Client: The target is ribosome hibernation promoting factor from Alphaproteobacteria, possibly one domain of it.
Target sequence: MKIAITGHQLDVGDALRGHVTDVLEEGVSKYFADSMEAHVTFSREGAGWHTHISVHVGHDLHTEGRASGDDAYASFKLAEEHVEKQLRRSKRKLRDHH
Starting minibinder design: SEEEFLLELLERLEEAAEKEDIEEFRRLIHEIIARHEEEVKEFDLSNLGNLVEDVDEFDKKSKEDREEAWDDFRDIAAMAIDGVKFELAQ

This is the structural model for those sequences.
């Protein structure tokens, strides 16, 4: 699994990087075991934070999650929940077409 | 700007989802995809495109599946609005 973590005009510390890696690896593996690429971008948004997550699984599956929150961990948690919901939807669709 | 126009359509899309108005939701999502193809790609709003099948097949869904679809529609509309608002705020 490849996870690229970027801060838009900010530094992403080691603790946050580790948290993002652990959560995404666990969250995505619930639905797909294939090779995956994820790009996570943290940005400031006024006094708060914004997280954007882009996930590619295999050749054909691409999904997004994004959210604002009071801090980096909060915005990431909400964005990741969106990603998991989208991955669950995608897996359900593949199963229904079987 | 094209982004502000897209945001206005997305806000109407979210409103349709809150009212569970499938006719308006279907009309708006197709308008967004057709009219704003470049912005949809630029802002990584592929989740909207992924809804089109569910929206077009909505009438074939069971009651339970329709309730789940509305949850999905609200979730994705809210994310799209957040993304465009973020880009406009820079």
């Amino acid at each position: 699994m490849k996870i690229a973590i970027t801060g838009h005009q900010l530094d992403v510390g080691d603790a946050l990087r580790g948290h993002v890696t652990d959560v995404l690896e666990e969250g995505v593996s619930k639905y797909f075991a294939d090779s995956m690429e994820a790009h996570v971008t943290f940005s400031r948004e006024g006094a708060g934070w914004h997280t954007h997550i882009s996930v590619h699984v295999g050749h054909d599956l691409h999904t997004e999650g994004r959210a604002s929150g009071d801090d980096a961990y909060a915005s990431f948690k909400l964005a990741e929940e969106h990603v998991e919901k989208q991955l669950r939807r995608s897996k359900r669709k593949l199963r229904d077409h079987h | 700007s094209e982004e502000e126009f897209l945001l206005e359509l997305l806000e109407r899309l979210e409103e349709a989802a809150e009212k569970e108005d499938i006719e308006e939701f279907r009309r708006l999502i197709h308008e967004i995809i057709a009219r704003h193809e470049e912005e949809v790609k630029e802002f990584d709003l592929s989740n909207l495109g992924n809804l089109v099948e569910d929206v077009d097949e909505f009438d074939k869904k069971s009651k339970e599946d329709r309730e789940e679809a509305w949850d999905d529609f609200r979730d994705i509309a809210a994310m799209a609005i957040d993304g465009v608002k973020f880009e406009l705020a820079q």
Every structure here, and the direction of every binding change, is a computer prediction that no measurement has confirmed.

Client: Trial 1 makes two changes to the starting design, D44Q and D75E. What do the old residues do?

Consultant: D44, in the loop before helix 3, packs against the target's E64, a residue of the same charge. D75, on helix 4, hydrogen-bonds to the target's H82 and packs on H82 and K85. Together the changes are expected to help, so the double mutant becomes the parent. Q44 now packs on the target's H52, while E75 keeps the old contacts and adds a salt bridge with K85. Less repulsion at E64 and better charge pairing at K85 could each contribute; the trial does not separate them.

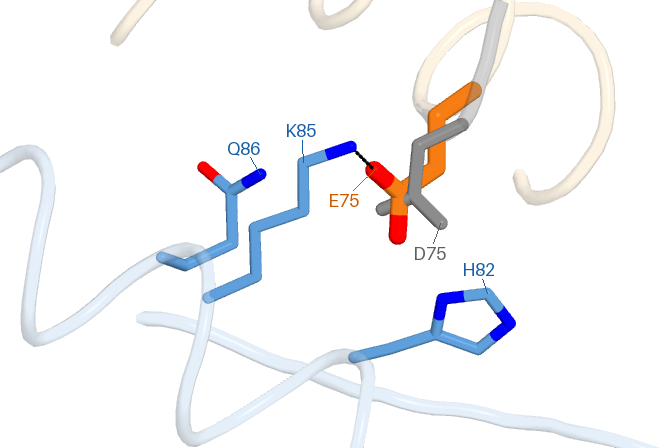
Close-up of D75E with target residues H82, K85 and Q86; the old side chain is gray, the new one orange and the target blue. In every panel, a dashed line is a polar contact in that particular model; the text goes by what most predictions agree on, which may be fewer bonds.

Client: Trial 2 takes that parent and changes D82E and F86Y, both on helix 4. What is there beforehand?

Consultant: D82 sits near the target's E45, a like charge. F86 packs on the target's S43, E45 and H50. With both changes the design is far less likely to bind, by the model, and the parent stays. E82 makes only loose contacts around the target's H50 to S68 strands. Y86 gains a hydrogen bond to S43 and still packs on E45 and H50. One possibility is that the added hydroxyl suits this packed spot poorly, but the pair leaves the blame open.

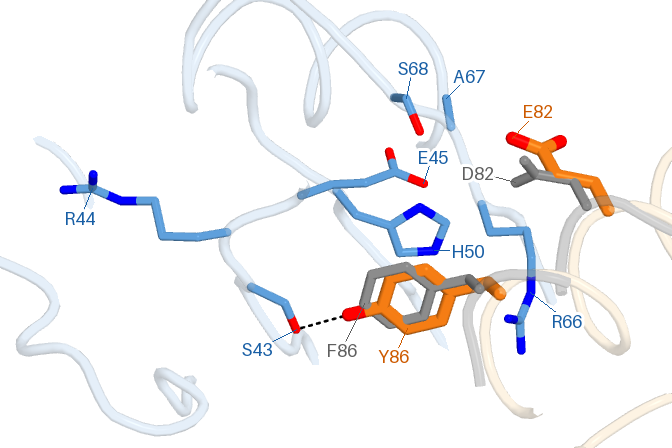
Close-up of F86Y and D82E with target residues S43, R44, E45, H50, R66, A67 and S68.

Client: Trial 3 is L51I, on helix 3. Does L51 touch the target?

Consultant: Not steadily. Even so, the change is expected to help, and I51 joins the parent. The new side chain only grazes the target's R89, so the contacts explain little of the gain.

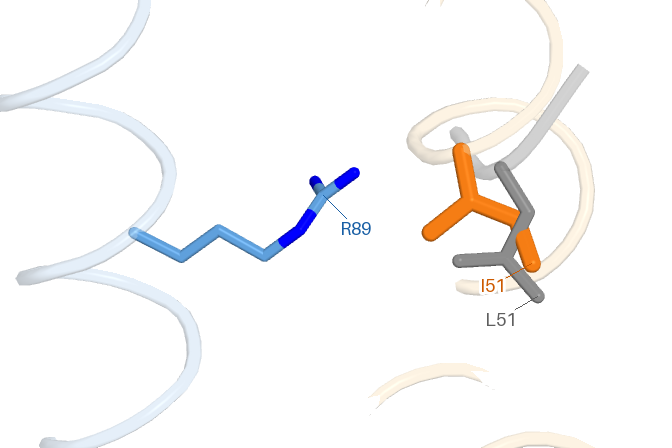
Close-up of L51I with target residue R89.

Client: Trial 4 changes the same position again, I51Y, together with E87S near the end of helix 4.

Consultant: Before the changes, I51 grazes the target's R89 and E87 grazes its R66. The pair is expected to hurt badly, and the parent is kept. Y51 actually packs on R89, but S87 touches nothing steadily. Nearby, N50 loses its backbone hydrogen bond to the target's K93, and E53 loses its hydrogen bond to H97. Perhaps the bulky ring disturbs its neighbors, though E87S may share the blame.

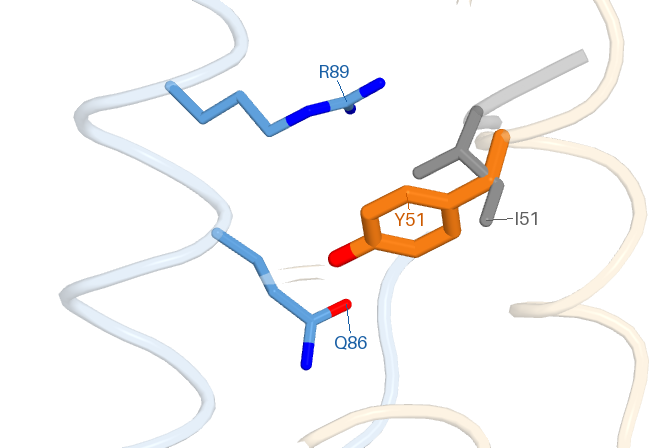
Close-up of I51Y with target residues Q86 and R89.

Client: Trial 5 pairs N50Y on helix 3 with F86H on helix 4. What would be given up?

Consultant: The N50 side chain hydrogen-bonds to the backbone of the target's H62, and its own backbone bonds to K93. F86 has its packing on S43, E45 and H50. By the model, the double mutant is far less likely to bind, so the parent is unchanged. Y50 packs on H62 without either hydrogen bond. H86 bonds to E45 and packs on E45 and H50, but no longer on S43. Lost polar contacts at 50 and a more polar ring at 86 are both plausible causes.

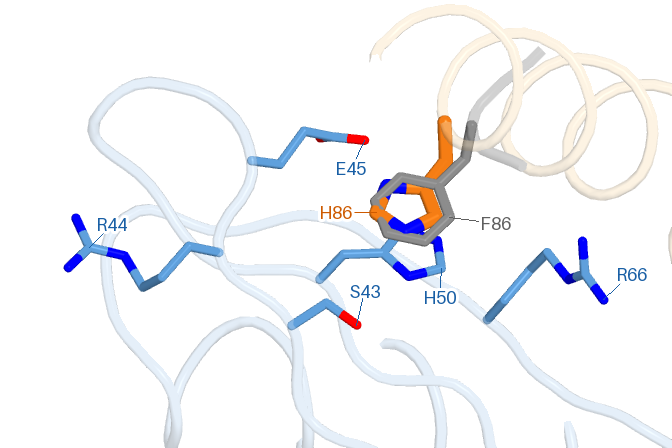
Close-up of F86H with target residues S43, R44, E45, H50 and R66.

Client: Trial 6 is a single change, E53Q, on helix 3.

Consultant: E53 forms a salt bridge with the target's K93, hydrogen-bonds to H97 and packs on both. Replacing it is expected to hurt, and the parent keeps E53. Q53 only grazes H97. The likely reason is charge: neutral glutamine cannot form a salt bridge with K93.

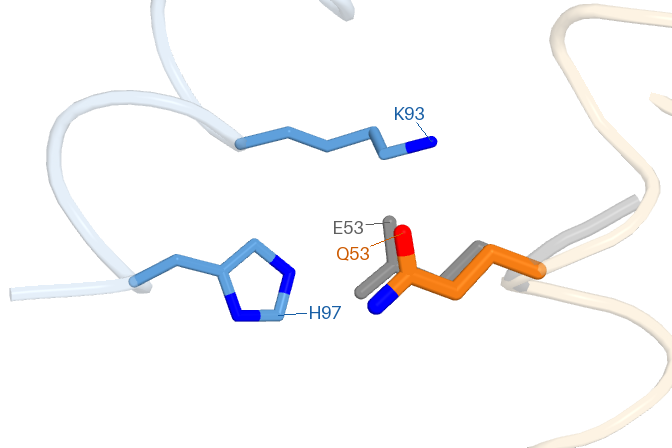
Close-up of E53Q with target residues K93 and H97.

Client: Trial 7 returns to the loop with Q44Y. Q44 is packing on the target's H52 at this point, correct?

Consultant: Yes, that is its contact. With tyrosine there, the design is far less likely to bind, by the model, and Q44 remains in the parent. Y44 leaves H52 and makes only loose contact with the target's E64 and R66. The larger ring probably does not fit where glutamine does.

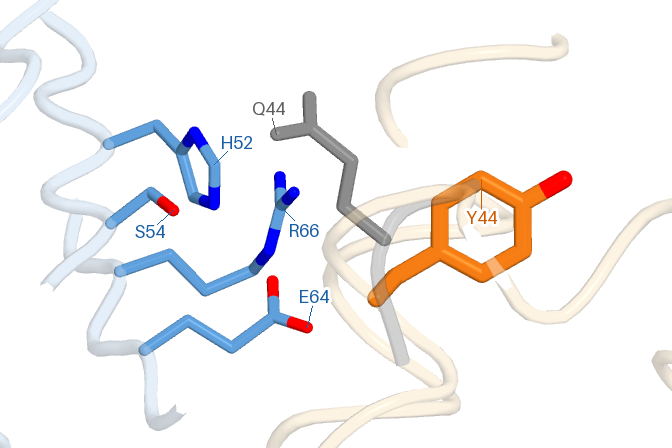
Close-up of Q44Y with target residues H52, S54, E64 and R66.

Client: Trial 8 tries N50Y again, this time with F86S.

Consultant: The stakes are the same: N50's hydrogen bonds to the target's H62 and K93, and F86's packing on S43, E45 and H50. This pair, too, is expected to hurt badly, leaving the parent as it is. Neither new side chain is placed reliably by the model, so no new contacts can be read. Serine is small and polar, a poor stand-in for a phenylalanine ring, but the two effects cannot be split.

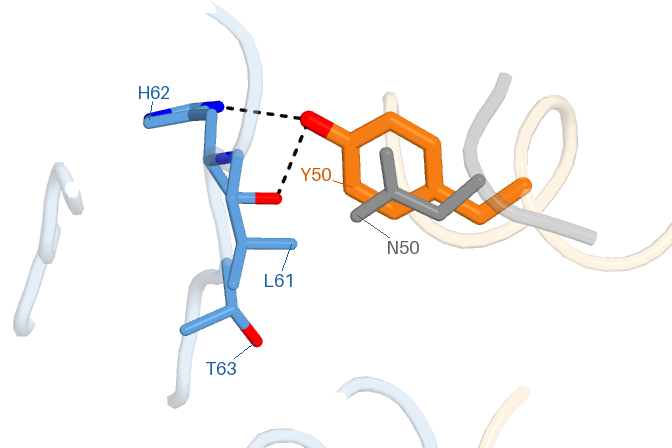
Close-up of N50Y with target residues L61, H62 and T63.

Client: Trial 9 combines E53M with E87Q.

Consultant: E53 holds the target's K93 and H97, as before, and E87 grazes R66. The outcome is a large predicted loss, and the parent stands. M53 still packs on H97 but has no contact with K93; Q87 grazes R66 just as E87 does. Losing the negative charge beside K93 is a reasonable explanation, although the changes come together.

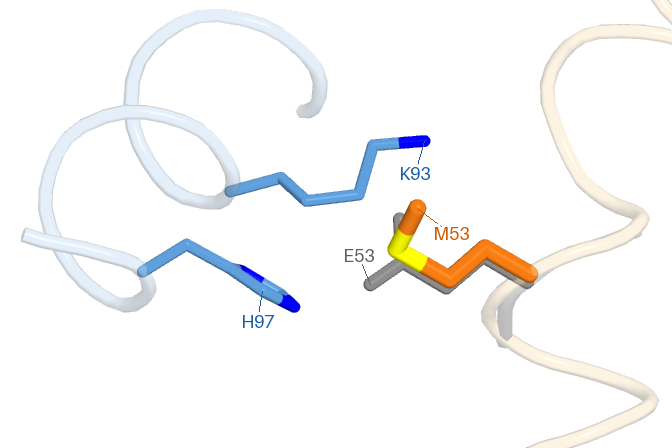
Close-up of E53M with target residues K93 and H97.

Client: Trial 10 is E68L, on helix 4. What is E68 doing?

Consultant: It forms a salt bridge with the target's R92. Removing it is expected to make no real difference, and the parent is retained. L68 has no steady contact with the target. That salt bridge therefore seems to add little, perhaps because other acidic residues lie nearby.

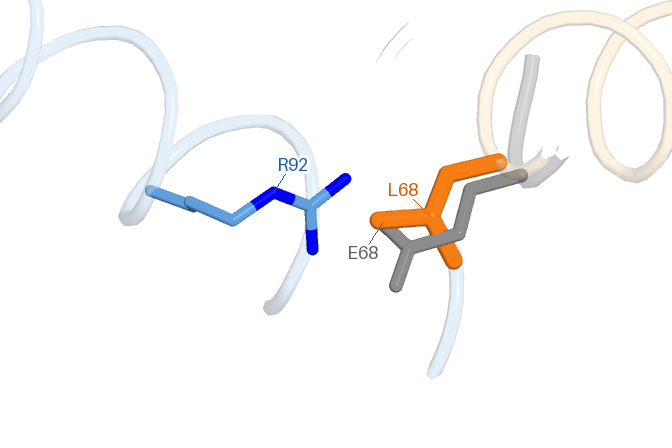
Close-up of E68L with target residue R92.

Client: Trial 11 puts E53K and D72H together, on helices 3 and 4.

Consultant: E53 pairs with the target's K93 and also contacts H97; D72 packs on R89 and forms a salt bridge with it. The double mutant is less likely to bind, by the model, so neither change is kept. K53 touches nothing steadily, while H72 still packs on R89 without the salt bridge, which the binder's E68 takes up instead. Lysine next to K93 would place like charges together, a probable part of the cost.

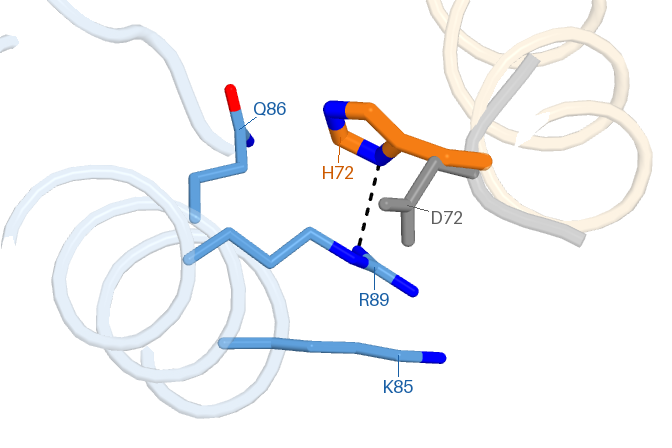
Close-up of D72H with target residues K85, Q86 and R89.

Client: Trial 12 is G83Q, on helix 4.

Consultant: G83 only grazes the target's R66. Yet the change is expected to hurt badly, and the parent keeps its glycine. The model gives Q83 no reliable position, so the contacts do not show why. A tight fit with no room for a side chain is one possibility.

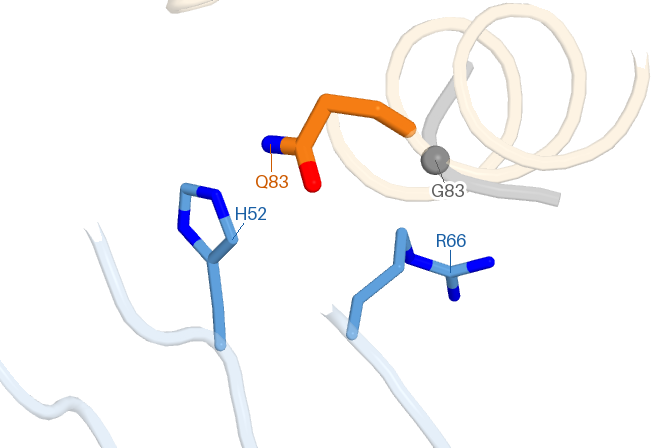
Close-up of G83Q with target residues H52 and R66.

Client: Trial 13 changes F86 alone, to methionine. F86 still packs on the target's S43, E45 and H50?

Consultant: It does. F86M makes the design far less likely to bind, by the model, and the parent is unaltered. M86 packs on E45 and H50 but loses S43. Since methionine is also nonpolar, greasiness alone seems insufficient; the aromatic ring appears to matter.

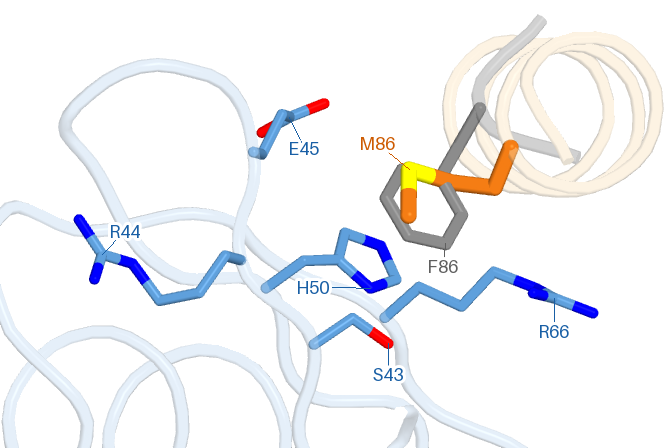
Close-up of F86M with target residues S43, R44, E45, H50 and R66.

Client: Trial 14 is E75Q, on its own.

Consultant: E75 hydrogen-bonds to and packs on the target's H82, and forms a salt bridge with K85. The change is expected to hurt, so E75 stays in the parent. Q75 keeps its contacts with H82 and swaps the salt bridge for a hydrogen bond to K85. The missing negative charge is the likely reason.

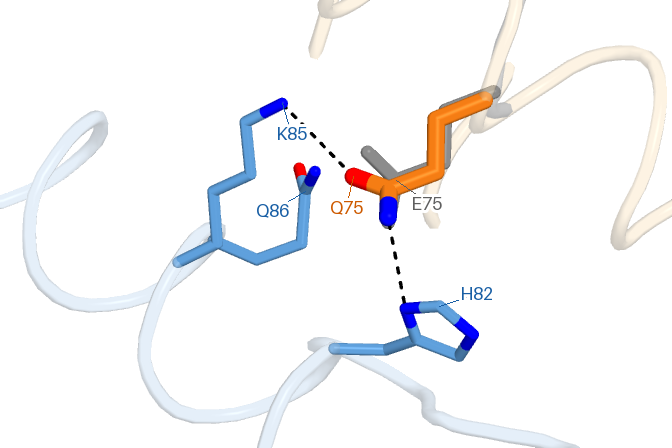
Close-up of E75Q with target residues H82, K85 and Q86.

Client: Trial 15 isolates F86Y, without D82E.

Consultant: The old contacts are F86's packing on S43, E45 and H50. Alone, the change is still expected to hurt badly, and the parent holds. Y86 hydrogen-bonds to S43 and packs on S43 and H50, but not on E45. An added hydroxyl seems unwelcome here, even with a new hydrogen bond. F86Y is thus enough to account for a large loss like trial 2's, leaving D82E unjudged.

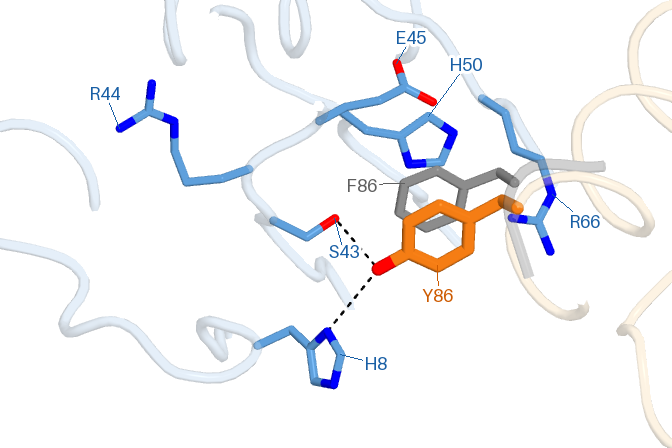
Close-up of F86Y with target residues H8, S43, R44, E45, H50 and R66.

Client: Trial 16 is S46P, at the start of helix 3.

Consultant: S46 hydrogen-bonds to the target's H62 and E64 and packs on both. Proline there is expected to help, and P46 enters the parent. It gives up those hydrogen bonds but packs on H62, T63 and E64. Nearby, N47 gains a hydrogen bond to E64, and the backbones of F43 and Q44 bond to R66. Broader nonpolar packing may outweigh the lost polar contacts.

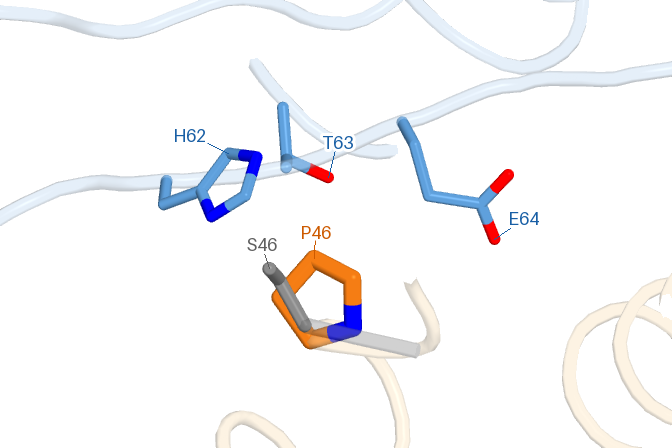
Close-up of S46P with target residues H62, T63 and E64.

Client: Trial 17 is A78G, on helix 4.

Consultant: A78 has no steady contact with the target. The change is expected to be neutral, and the parent keeps A78. G78 touches nothing either, which fits a position facing away from the interface.

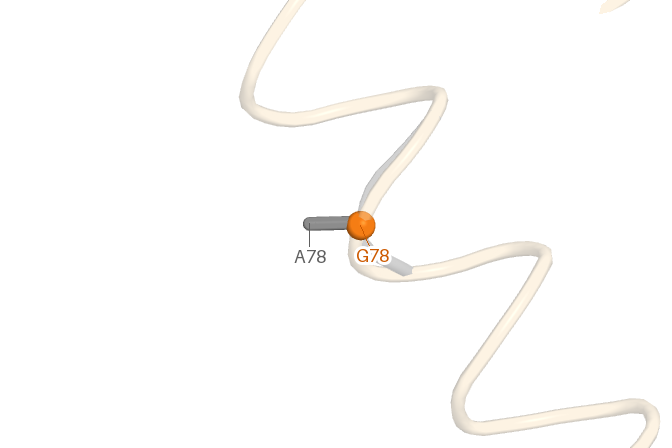
Close-up of A78G, with no target residue close enough to be drawn.

Client: Which design is the best overall?

Consultant: The parent from trial 16, carrying D44Q, S46P, L51I and D75E. By the model, it is far more likely to bind than the starting design.
Best design: SEEEFLLELLERLEEAAEKEDIEEFRRLIHEIIARHEEEVKEFQLPNLGNIVEDVDEFDKKSKEDREEAWDDFREIAAMAIDGVKFELAQ

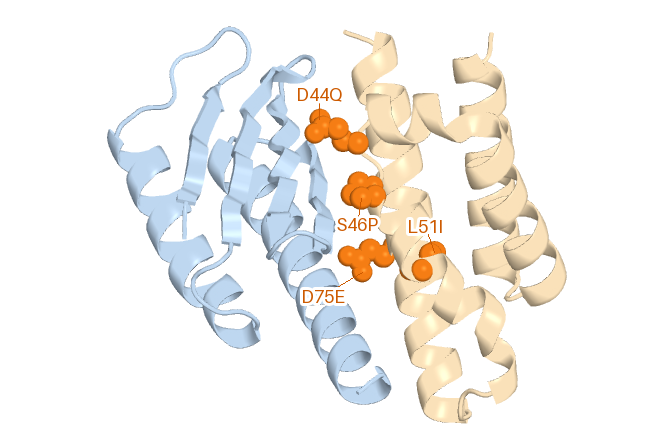
The whole final complex, with the target pale blue, the binder pale orange and the side chains that differ from the start as orange spheres.

Client: What, then, does this target want from a binder?

Consultant: The predictions favor acidic side chains facing the target's basic helix. E53 should stay negative to pair with K93 and reach H97, and E75 should stay negative for K85 while touching H82. Neutral glutamine is expected to hurt at either position.

At 86, they favor phenylalanine against the target's S43, E45 and H50. Tyrosine and methionine each fail alone by the model, and histidine and serine fail in pairs, so the site seems to want a ring that is both aromatic and nonpolar.

Around the target's H62 to R66 strand, proline suits 46 and glutamine suits 44, where tyrosine is too much. Aspartate at 44 sits near E64's like charge, but its replacement was tested only alongside D75E. Keep N50 for its hydrogen bonds, with some doubt, since N50Y always comes with a change at 86. Isoleucine is preferred to leucine at 51, for reasons the contacts leave unclear, and glycine should stay at 83.

Positions 68 and 78 look tolerant of the changes tried. Avoid, above all, trading away charge pairs or the F86 ring for a new contact: several losing designs gain hydrogen bonds and are still predicted to bind worse.